The target is a nuclear transport factor 2 family protein from Macrococcus.

Target sequence: MAYINFIMGWKNQDLQVLKEICDPGLKVFFVDSDNQQIEYDYHQFINLLDIRFQNVQDWQFDIINRYNRYDEELILSNVTRENSQQELIEPLAFCIFTFKKSKEPKLIRMYMETKLNQQKY

Starting nanobody, numbered sequentially along the chain: QVQLVETGGGLVQAGGSLRLSCVASGGTISGYALGWFRQAPGKERDFVAGISASGRYTYYQDSVKGRFTISRDNAKNTVYLQMNSLKPEDTAVYYCKAELFDEDSFRRLGEVWGRGTLVTVSS

The predicted pose of the binder on its target:
Amino acid sequence: MAYINFIMGWKNQDLQVLKEICDPGLKVFFVDSDNQQIEYDYHQFINLLDIRFQNVQDWQFDIINRYNRYDEELILSNVTRENSQQELIEPLAFCIFTFKKSKEPKLIRMYMETKLNQQKY
Amino acid sequence: QVQLVETGGGLVQAGGSLRLSCVASGGTISGYALGWFRQAPGKERDFVAGISASGRYTYYQDSVKGRFTISRDNAKNTVYLQMNSLKPEDTAVYYCKAELFDEDSFRRLGEVWGRGTLVTVSS
Repeated sequence: MAYINFIMGWKNQDLQVLKEICDPGLKVFFVDSDNQQIEYDYHQFINLLDIRFQNVQDWQFDIINRYNRYDEELILSNVTRENSQQELIEPLAFCIFTFKKSKEPKLIRMYMETKLNQQKY
Repeated sequence: QVQLVETGGGLVQAGGSLRLSCVASGGTISGYALGWFRQAPGKERDFVAGISASGRYTYYQDSVKGRFTISRDNAKNTVYLQMNSLKPEDTAVYYCKAELFDEDSFRRLGEVWGRGTLVTVSS
């Protein structure tokens, strides 16, 4: 299943696998702590992952649910991340990974809400 | 803050070659994704080529694939654009761009542009 290969590629920090699963038309959206939605294209996302994967990270994915829409499959997941110093960098994010159904499914959209369930200061 | 200066532009005949350099100062480029853009008279600034922070990922506008090569030398704090088989439509001011992404978030920390170098390709 495409989402399993994608998650394993991410957990293994295997940029080559992720480059192959991501559609060149990919759009990545995320909301940061300032409630601003930021959009990246395929190249910006690969550049971000190139930087992020230069250090070993512990990524955890907890699949909440799966939905289908037309020729798309949506995978809903909680995500956490610790850096190589065992610091909790992403205590809770929520992601929607959208795959296009085909013989070789590709990731065509990603949405991420970060820093969830944290107290405001 | 990182500052970028492009050099190597000039006048060249169609079919010729030029090598552009973009030298950074005030900081290292080692954490930056780098790219080249160009702006022809009366047109918007267009993407030409990009290279990731590690240098392991390069990508090109379709019109320059096979003719242009981007590379980086972090020890010299420099990114290069080798331009071969130049055409009159390649005439433009070429700009170097650096993008810094936050290591811990999806936030882009900033972007820096050089002042540009003129490339003129005569027919």

All structures and binding effects described here are computed, and none is measured.

## Variant 1: S52T

S52T scores about level with the starting design, which remains the running best. In the binder's CDR2, Thr52 rests against target Asp50 just as serine does, so the extra methyl group finds no new partner. Binder Tyr57 and Glu103 gain contacts with target Gln16 and Arg81, respectively, while binder Arg56 loses its salt bridge to Asp50.

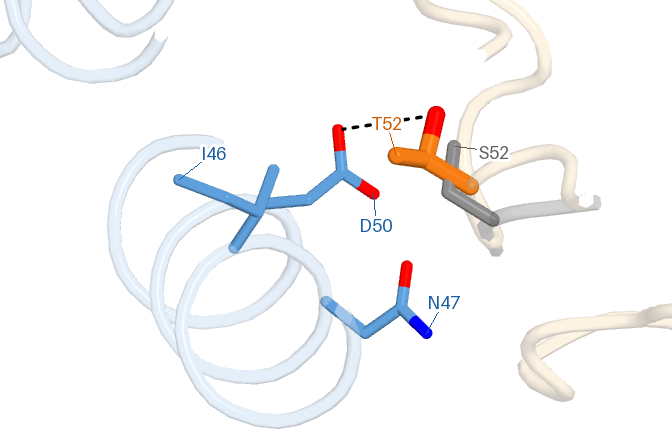
S52T with target Ile46, Asn47 and Asp50; the old side chain is gray, the new one orange and target residues blue. Dashes in these pictures mark polar contacts in a single prediction; the text counts only contacts that most of the models share.

## Variant 2: S52E

S52E scores far below the running best and is dropped. Binder Ser52 lies against target Asp50, but with glutamate the complex cannot be modelled reliably. A longer, negatively charged side chain plausibly suffers both crowding and repulsion beside this aspartate.

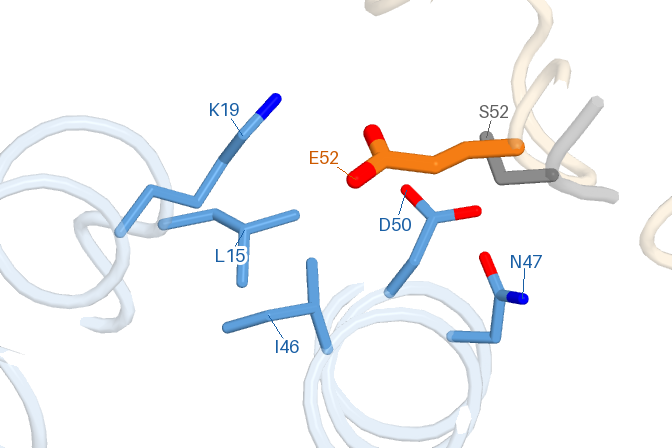
S52E with target Leu15, Lys19, Ile46, Asn47 and Asp50.

## Variant 3: Y57L

With Y57L, the design scores well below the running best and is set aside. Tyr57, in CDR2, touches target Lys19, His43 and Ile46 and hydrogen-bonds to His43. Leucine lacks both the ring and the hydroxyl, and no dependable binding mode emerges, leaving it unclear which loss matters.

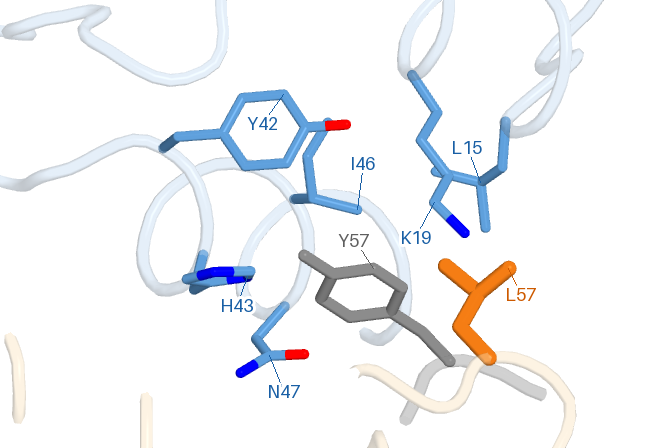
Y57L with target Lys19, His43, Ile46 and nearby residues.

## Variant 4: Y59I/F106Y

Y59I/F106Y scores above the starting design and becomes the running best. In CDR2, Tyr59 touches target His43 and hydrogen-bonds to Asn47. Isoleucine gives up that bond but covers more of the helix, meeting Tyr42, His43 and Ile46.

In CDR3, Tyr106 retains the phenylalanine's contacts with target Phe30 and Met112 and its backbone hydrogen bond to Tyr40, while exchanging Leu48 for Arg52 and Thr114. These more polar neighbours may suit a hydroxyl-bearing ring. Elsewhere, the backbone of binder Thr58 gains a bond to target Lys19, and that of binder Arg108 loses one to Tyr40. This variant cannot divide the credit between its two substitutions.

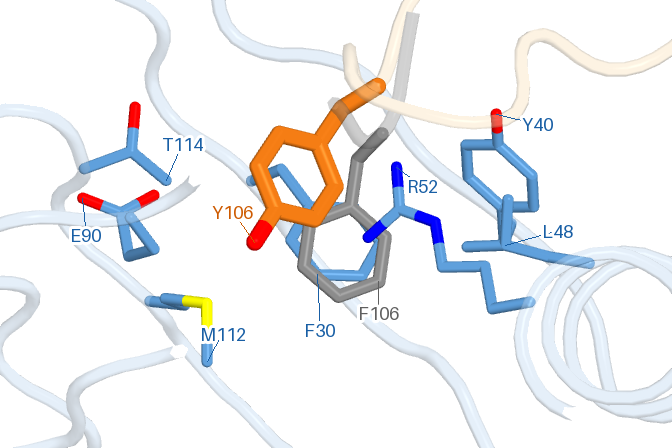
F106Y with target Phe30, Tyr40, Arg52, Met112, Thr114 and nearby residues.

## Variant 5: G31K

G31K scores far below the running best and is not kept. In CDR1, glycine and lysine alike only graze target Ile51, so the local contacts do not explain the drop. Binder Phe47, Tyr57 and Ile59 lose contacts with target His43, Asp50 and Ile46, respectively. One possibility is that glycine permits a loop shape that helps seat the rest of the binder.

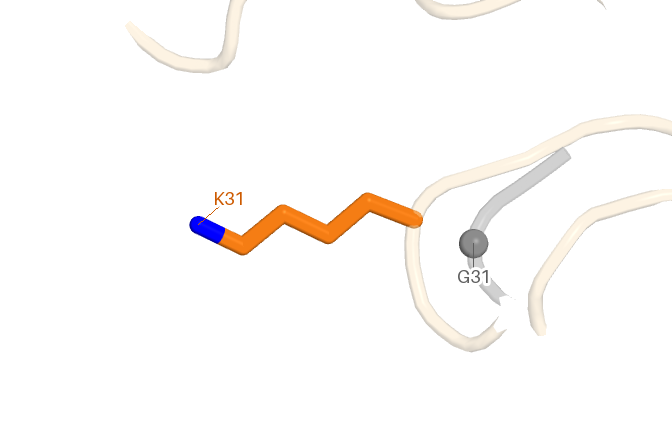
G31K, with no target residue near enough to be drawn.

## Variant 6: Y57I/R108I

Y57I/R108I scores on a par with the running best, which stays in place. Binder Ile57 keeps the tyrosine's contacts with target Leu15 and Lys19 and trades Asp50 for Ile46. In CDR3, Arg108 touches target Tyr40 and Gln44 and hydrogen-bonds to the backbone of Glu39, whereas Ile108 engages only Tyr40, adding a backbone hydrogen bond to it.

An aromatic ring at position 57 is thus dispensable in this setting, despite the earlier result with leucine. The two substitutions could each be neutral or could offset one another.

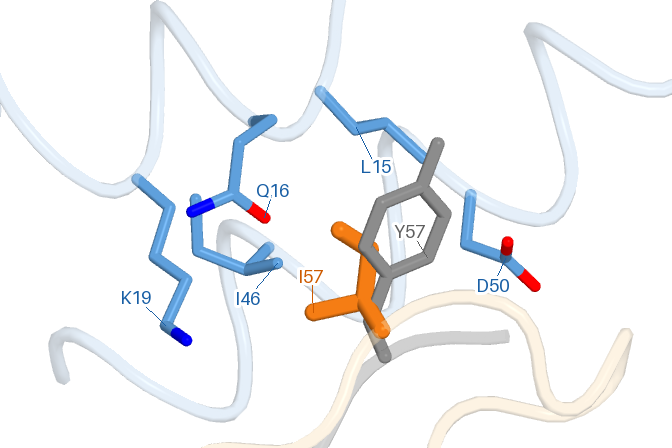
Y57I with target Leu15, Gln16, Lys19, Ile46 and Asp50.

## Variant 7: D104G/S105Y

The CDR3 pair D104G/S105Y scores far below the running best and is discarded. Binder Asp104 forms a salt bridge with target Arg81 and touches Ile89, and the backbones of both Asp104 and Ser105 hydrogen-bond to target Arg52. The variant has no reliably predicted placement. Removing the charge, loosening the backbone with glycine or inserting a bulky ring could each disturb this loop.

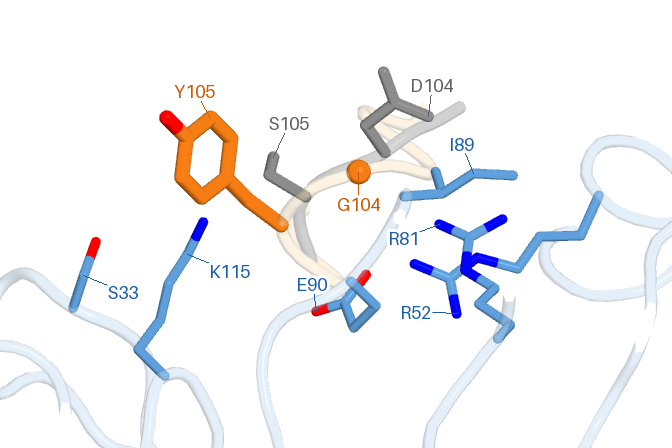
D104G/S105Y with target Arg52, Arg81, Ile89 and nearby residues.

## Variant 8: R108T

R108T scores above the running best and is carried forward. Binder Thr108 gives up the arginine's contacts with target Glu39 and Gln44, stays against Tyr40 and forms a backbone hydrogen bond to it. A compact side chain may let the loop settle against this target strand.

Binder Phe37, Phe101 and Glu103 also gain contacts with target His43, Ile51 and Gln57, respectively. Binder Asp104 loses its bonds to target Arg52 and Arg81, so that salt bridge appears expendable.

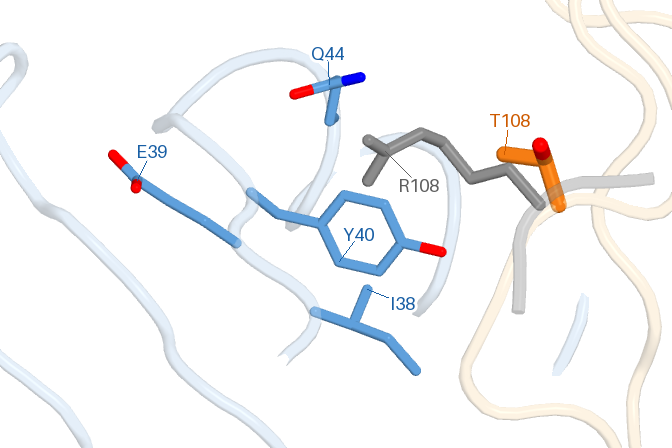
R108T with target Ile38, Glu39, Tyr40 and Gln44.

## Variant 9: S52Y

S52Y scores a long way below the running best and is dropped. Where binder Ser52 touches only target Asp50, tyrosine also reaches His43, Ile46 and Asn47 and hydrogen-bonds to His43. However, the binder's framework residues Phe37 and Phe47 lose His43, and its Thr58 loses the bond to target Lys19. The ring seems to win its contacts by displacing the surrounding interface.

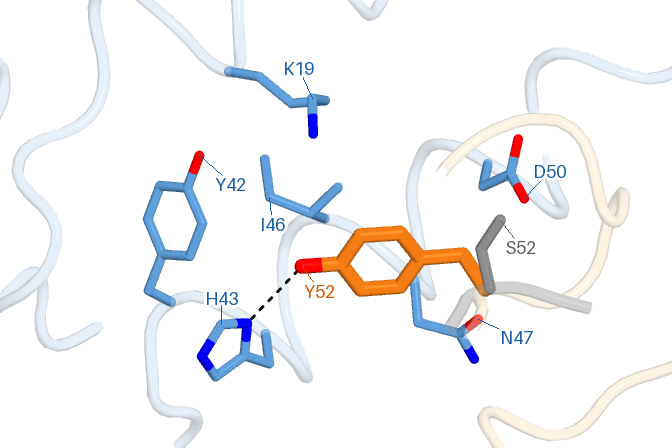
S52Y with target His43, Ile46, Asn47, Asp50 and nearby residues.

## Variant 10: S52N

S52N also scores far below the running best, which is retained. With asparagine replacing the binder serine beside target Asp50, the predicted docking becomes uncertain. Asparagine is uncharged, so the glutamate, tyrosine and asparagine results together point to limited room more than to charge alone.

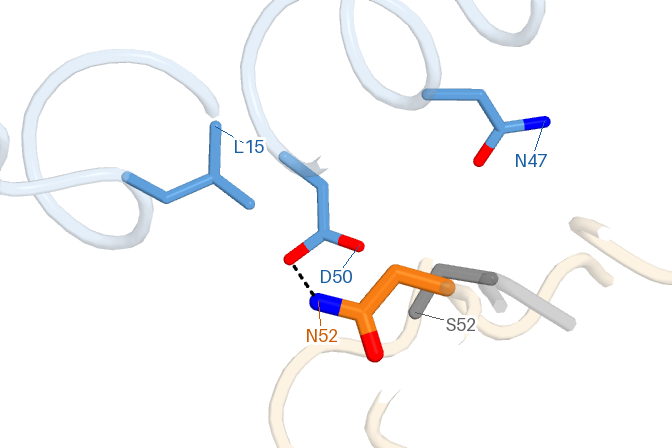
S52N with target Leu15, Asn47 and Asp50.

## Variant 11: F101M

F101M scores much below the running best and is not adopted. Phe101, in CDR3, sits among target Tyr40, Gln44, Asn47, Leu48 and Ile51, and methionine yields no trustworthy model of the complex. Although both residues are hydrophobic, a flexible chain probably cannot fill this site as a broad, rigid ring does.

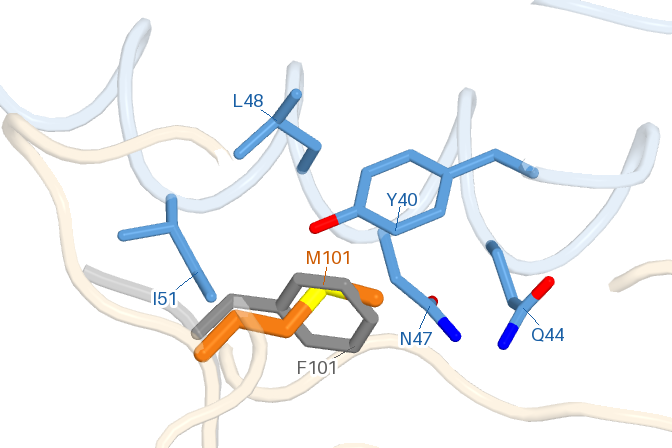
F101M with target Tyr40, Gln44, Asn47, Leu48 and Ile51.

## Variant 12: I59Y

The reversion I59Y scores far below the running best, so isoleucine stays. Binder Tyr59 recovers its hydrogen bond to target Asn47 and still touches His43, but it loses Tyr42 and Ile46, and binder Phe37 loses His43. This isolates a benefit of Ile59 in the current design, where nonpolar contact along the helix appears to be worth more than the hydrogen bond.

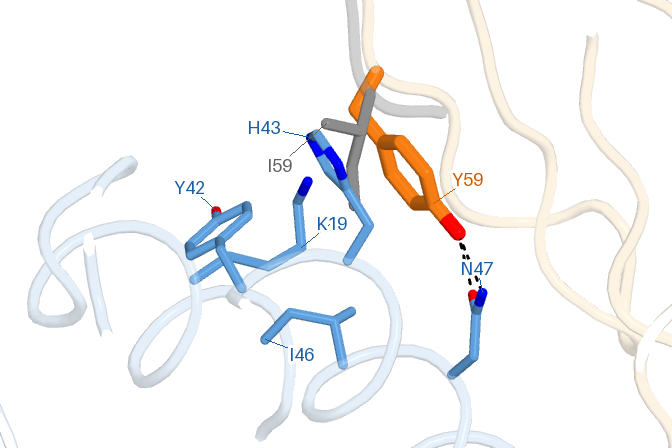
I59Y with target Tyr42, His43, Ile46, Asn47 and Lys19.

## Variant 13: S105I

With S105I, the design scores far below the running best and is set aside. The backbone of binder Ser105 hydrogen-bonds to target Arg52, and isoleucine leaves the binder without a well-defined position on the target. A backbone contact does not itself explain a side-chain preference, but the loop may need a small or polar residue here. That would also fit D104G/S105Y.

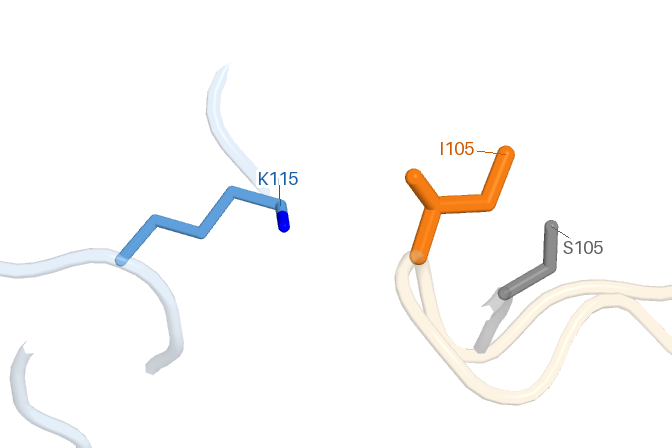
S105I with target Lys115.

## Variant 14: S52T

On the current background, S52T scores above the running best and replaces it. Binder Thr52 again touches only target Asp50, as serine does, while binder Tyr57 shifts from Asp50 to Lys19. Threonine keeps the hydroxyl and adds little bulk, consistent with a tight site. The contacts do not clearly explain the gain, but the neutral result in the starting design suggests that it depends on the substitutions adopted since.

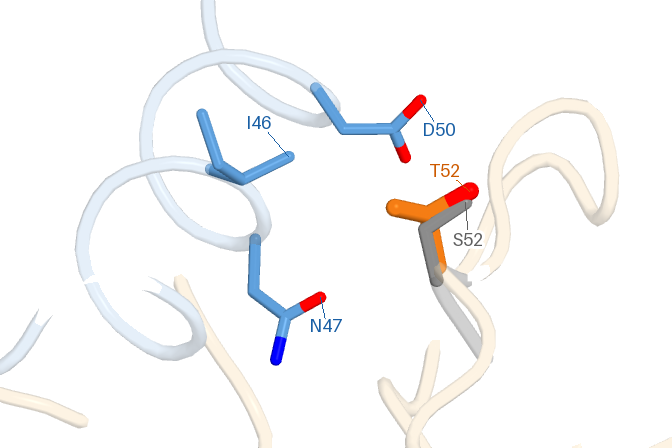
S52T with target Ile46, Asn47 and Asp50.

## Variant 15: Y57V/F101P

Y57V/F101P scores far below the running best and is discarded. Binder Val57 keeps target Leu15 but loses the tyrosine's contacts with Gln16 and Lys19. Binder Pro101 keeps target Leu48 and Ile51 but loses Tyr40, Gln44 and Asn47, and binder Glu99 and Glu103 lose hydrogen bonds to target Gln44 and Gln57. Both side chains cover less surface, and proline may also distort CDR3. The result agrees with F101M, though neither substitution is isolated.

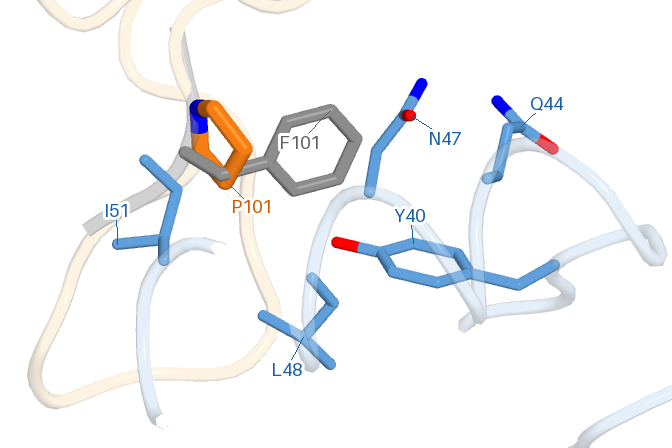
F101P with target Tyr40, Gln44, Asn47, Leu48 and Ile51.

## Variant 16: T108Y

T108Y scores well below the running best and is not kept. Binder Tyr108 preserves the threonine's interactions with target Tyr40 and adds hydrogen bonds to Asn47 and the backbone of Gln44. Binder Thr52 also gains contacts, but binder Ala53 loses target Asp50 and Ile51, and binder Phe37 loses His43. The large ring probably shifts the binder along the helix, at a cost that the new bonds do not repay.

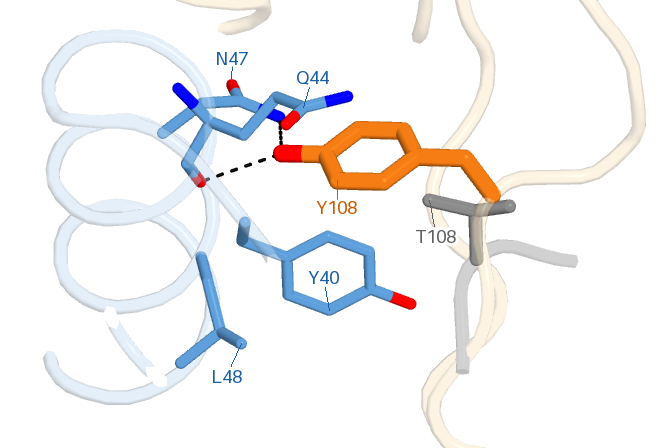
T108Y with target Tyr40, Gln44, Asn47 and Leu48.

## Overall best design

The best design is variant 14, which carries S52T/Y59I/F106Y/R108T. It scores far above the starting design, and its interface is predicted with confidence.

Final sequence: QVQLVETGGGLVQAGGSLRLSCVASGGTISGYALGWFRQAPGKERDFVAGITASGRYTIYQDSVKGRFTISRDNAKNTVYLQMNSLKPEDTAVYYCKAELFDEDSYRTLGEVWGRGTLVTVSS

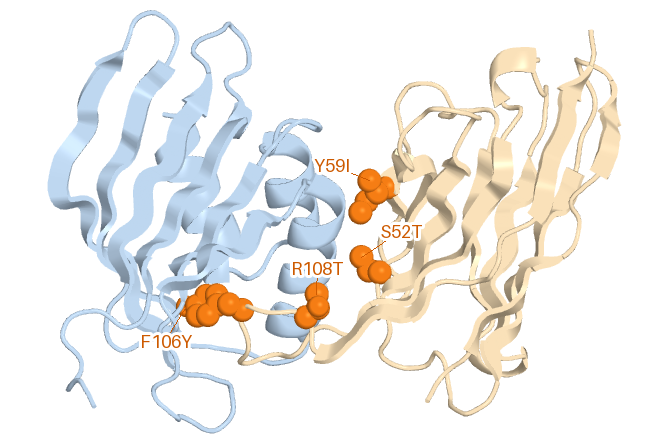
The final complex, with the target pale blue, the binder pale orange and side chains that differ from the start as orange spheres.

## What the predictions favor

The predictions favor a binder that fits closely along the target helix from Tyr42 to Arg52, with CDR3 extending onto the neighbouring strands.

On the CDR2 side, binder position 52 needs a small hydroxyl-bearing residue, preferably threonine, beside target Asp50, which hydrogen-bonds to binder Ala53 and Ser54. Position 59 favors isoleucine against target Tyr42, His43 and Ile46. Tyr57 covers target Leu15, Gln16 and Lys19, with isoleucine tolerated in the one pairing tried. Several variants that score far lower lose the contact of framework Phe37 or Phe47 with target His43, so it appears worth preserving.

In CDR3, position 101 favors phenylalanine between target Tyr40 and the helix. Position 105 favors serine, and position 108 a compact threonine that keeps the backbone bond to Tyr40. Tyr106 lies against target Phe30, Arg52, Met112 and Thr114 and hydrogen-bonds to Glu90, although its advantage over phenylalanine is not tested alone. Binder Arg107 adds a salt bridge to target Asp32.

The predictions argue against residues larger than threonine at binder position 52, bulky residues at 105, tyrosine at 59 or 108, leucine at 57, lysine at 31 and loss of the ring at 101. Extra contacts from a large side chain are not expected to strengthen binding when they unseat the rest of the interface.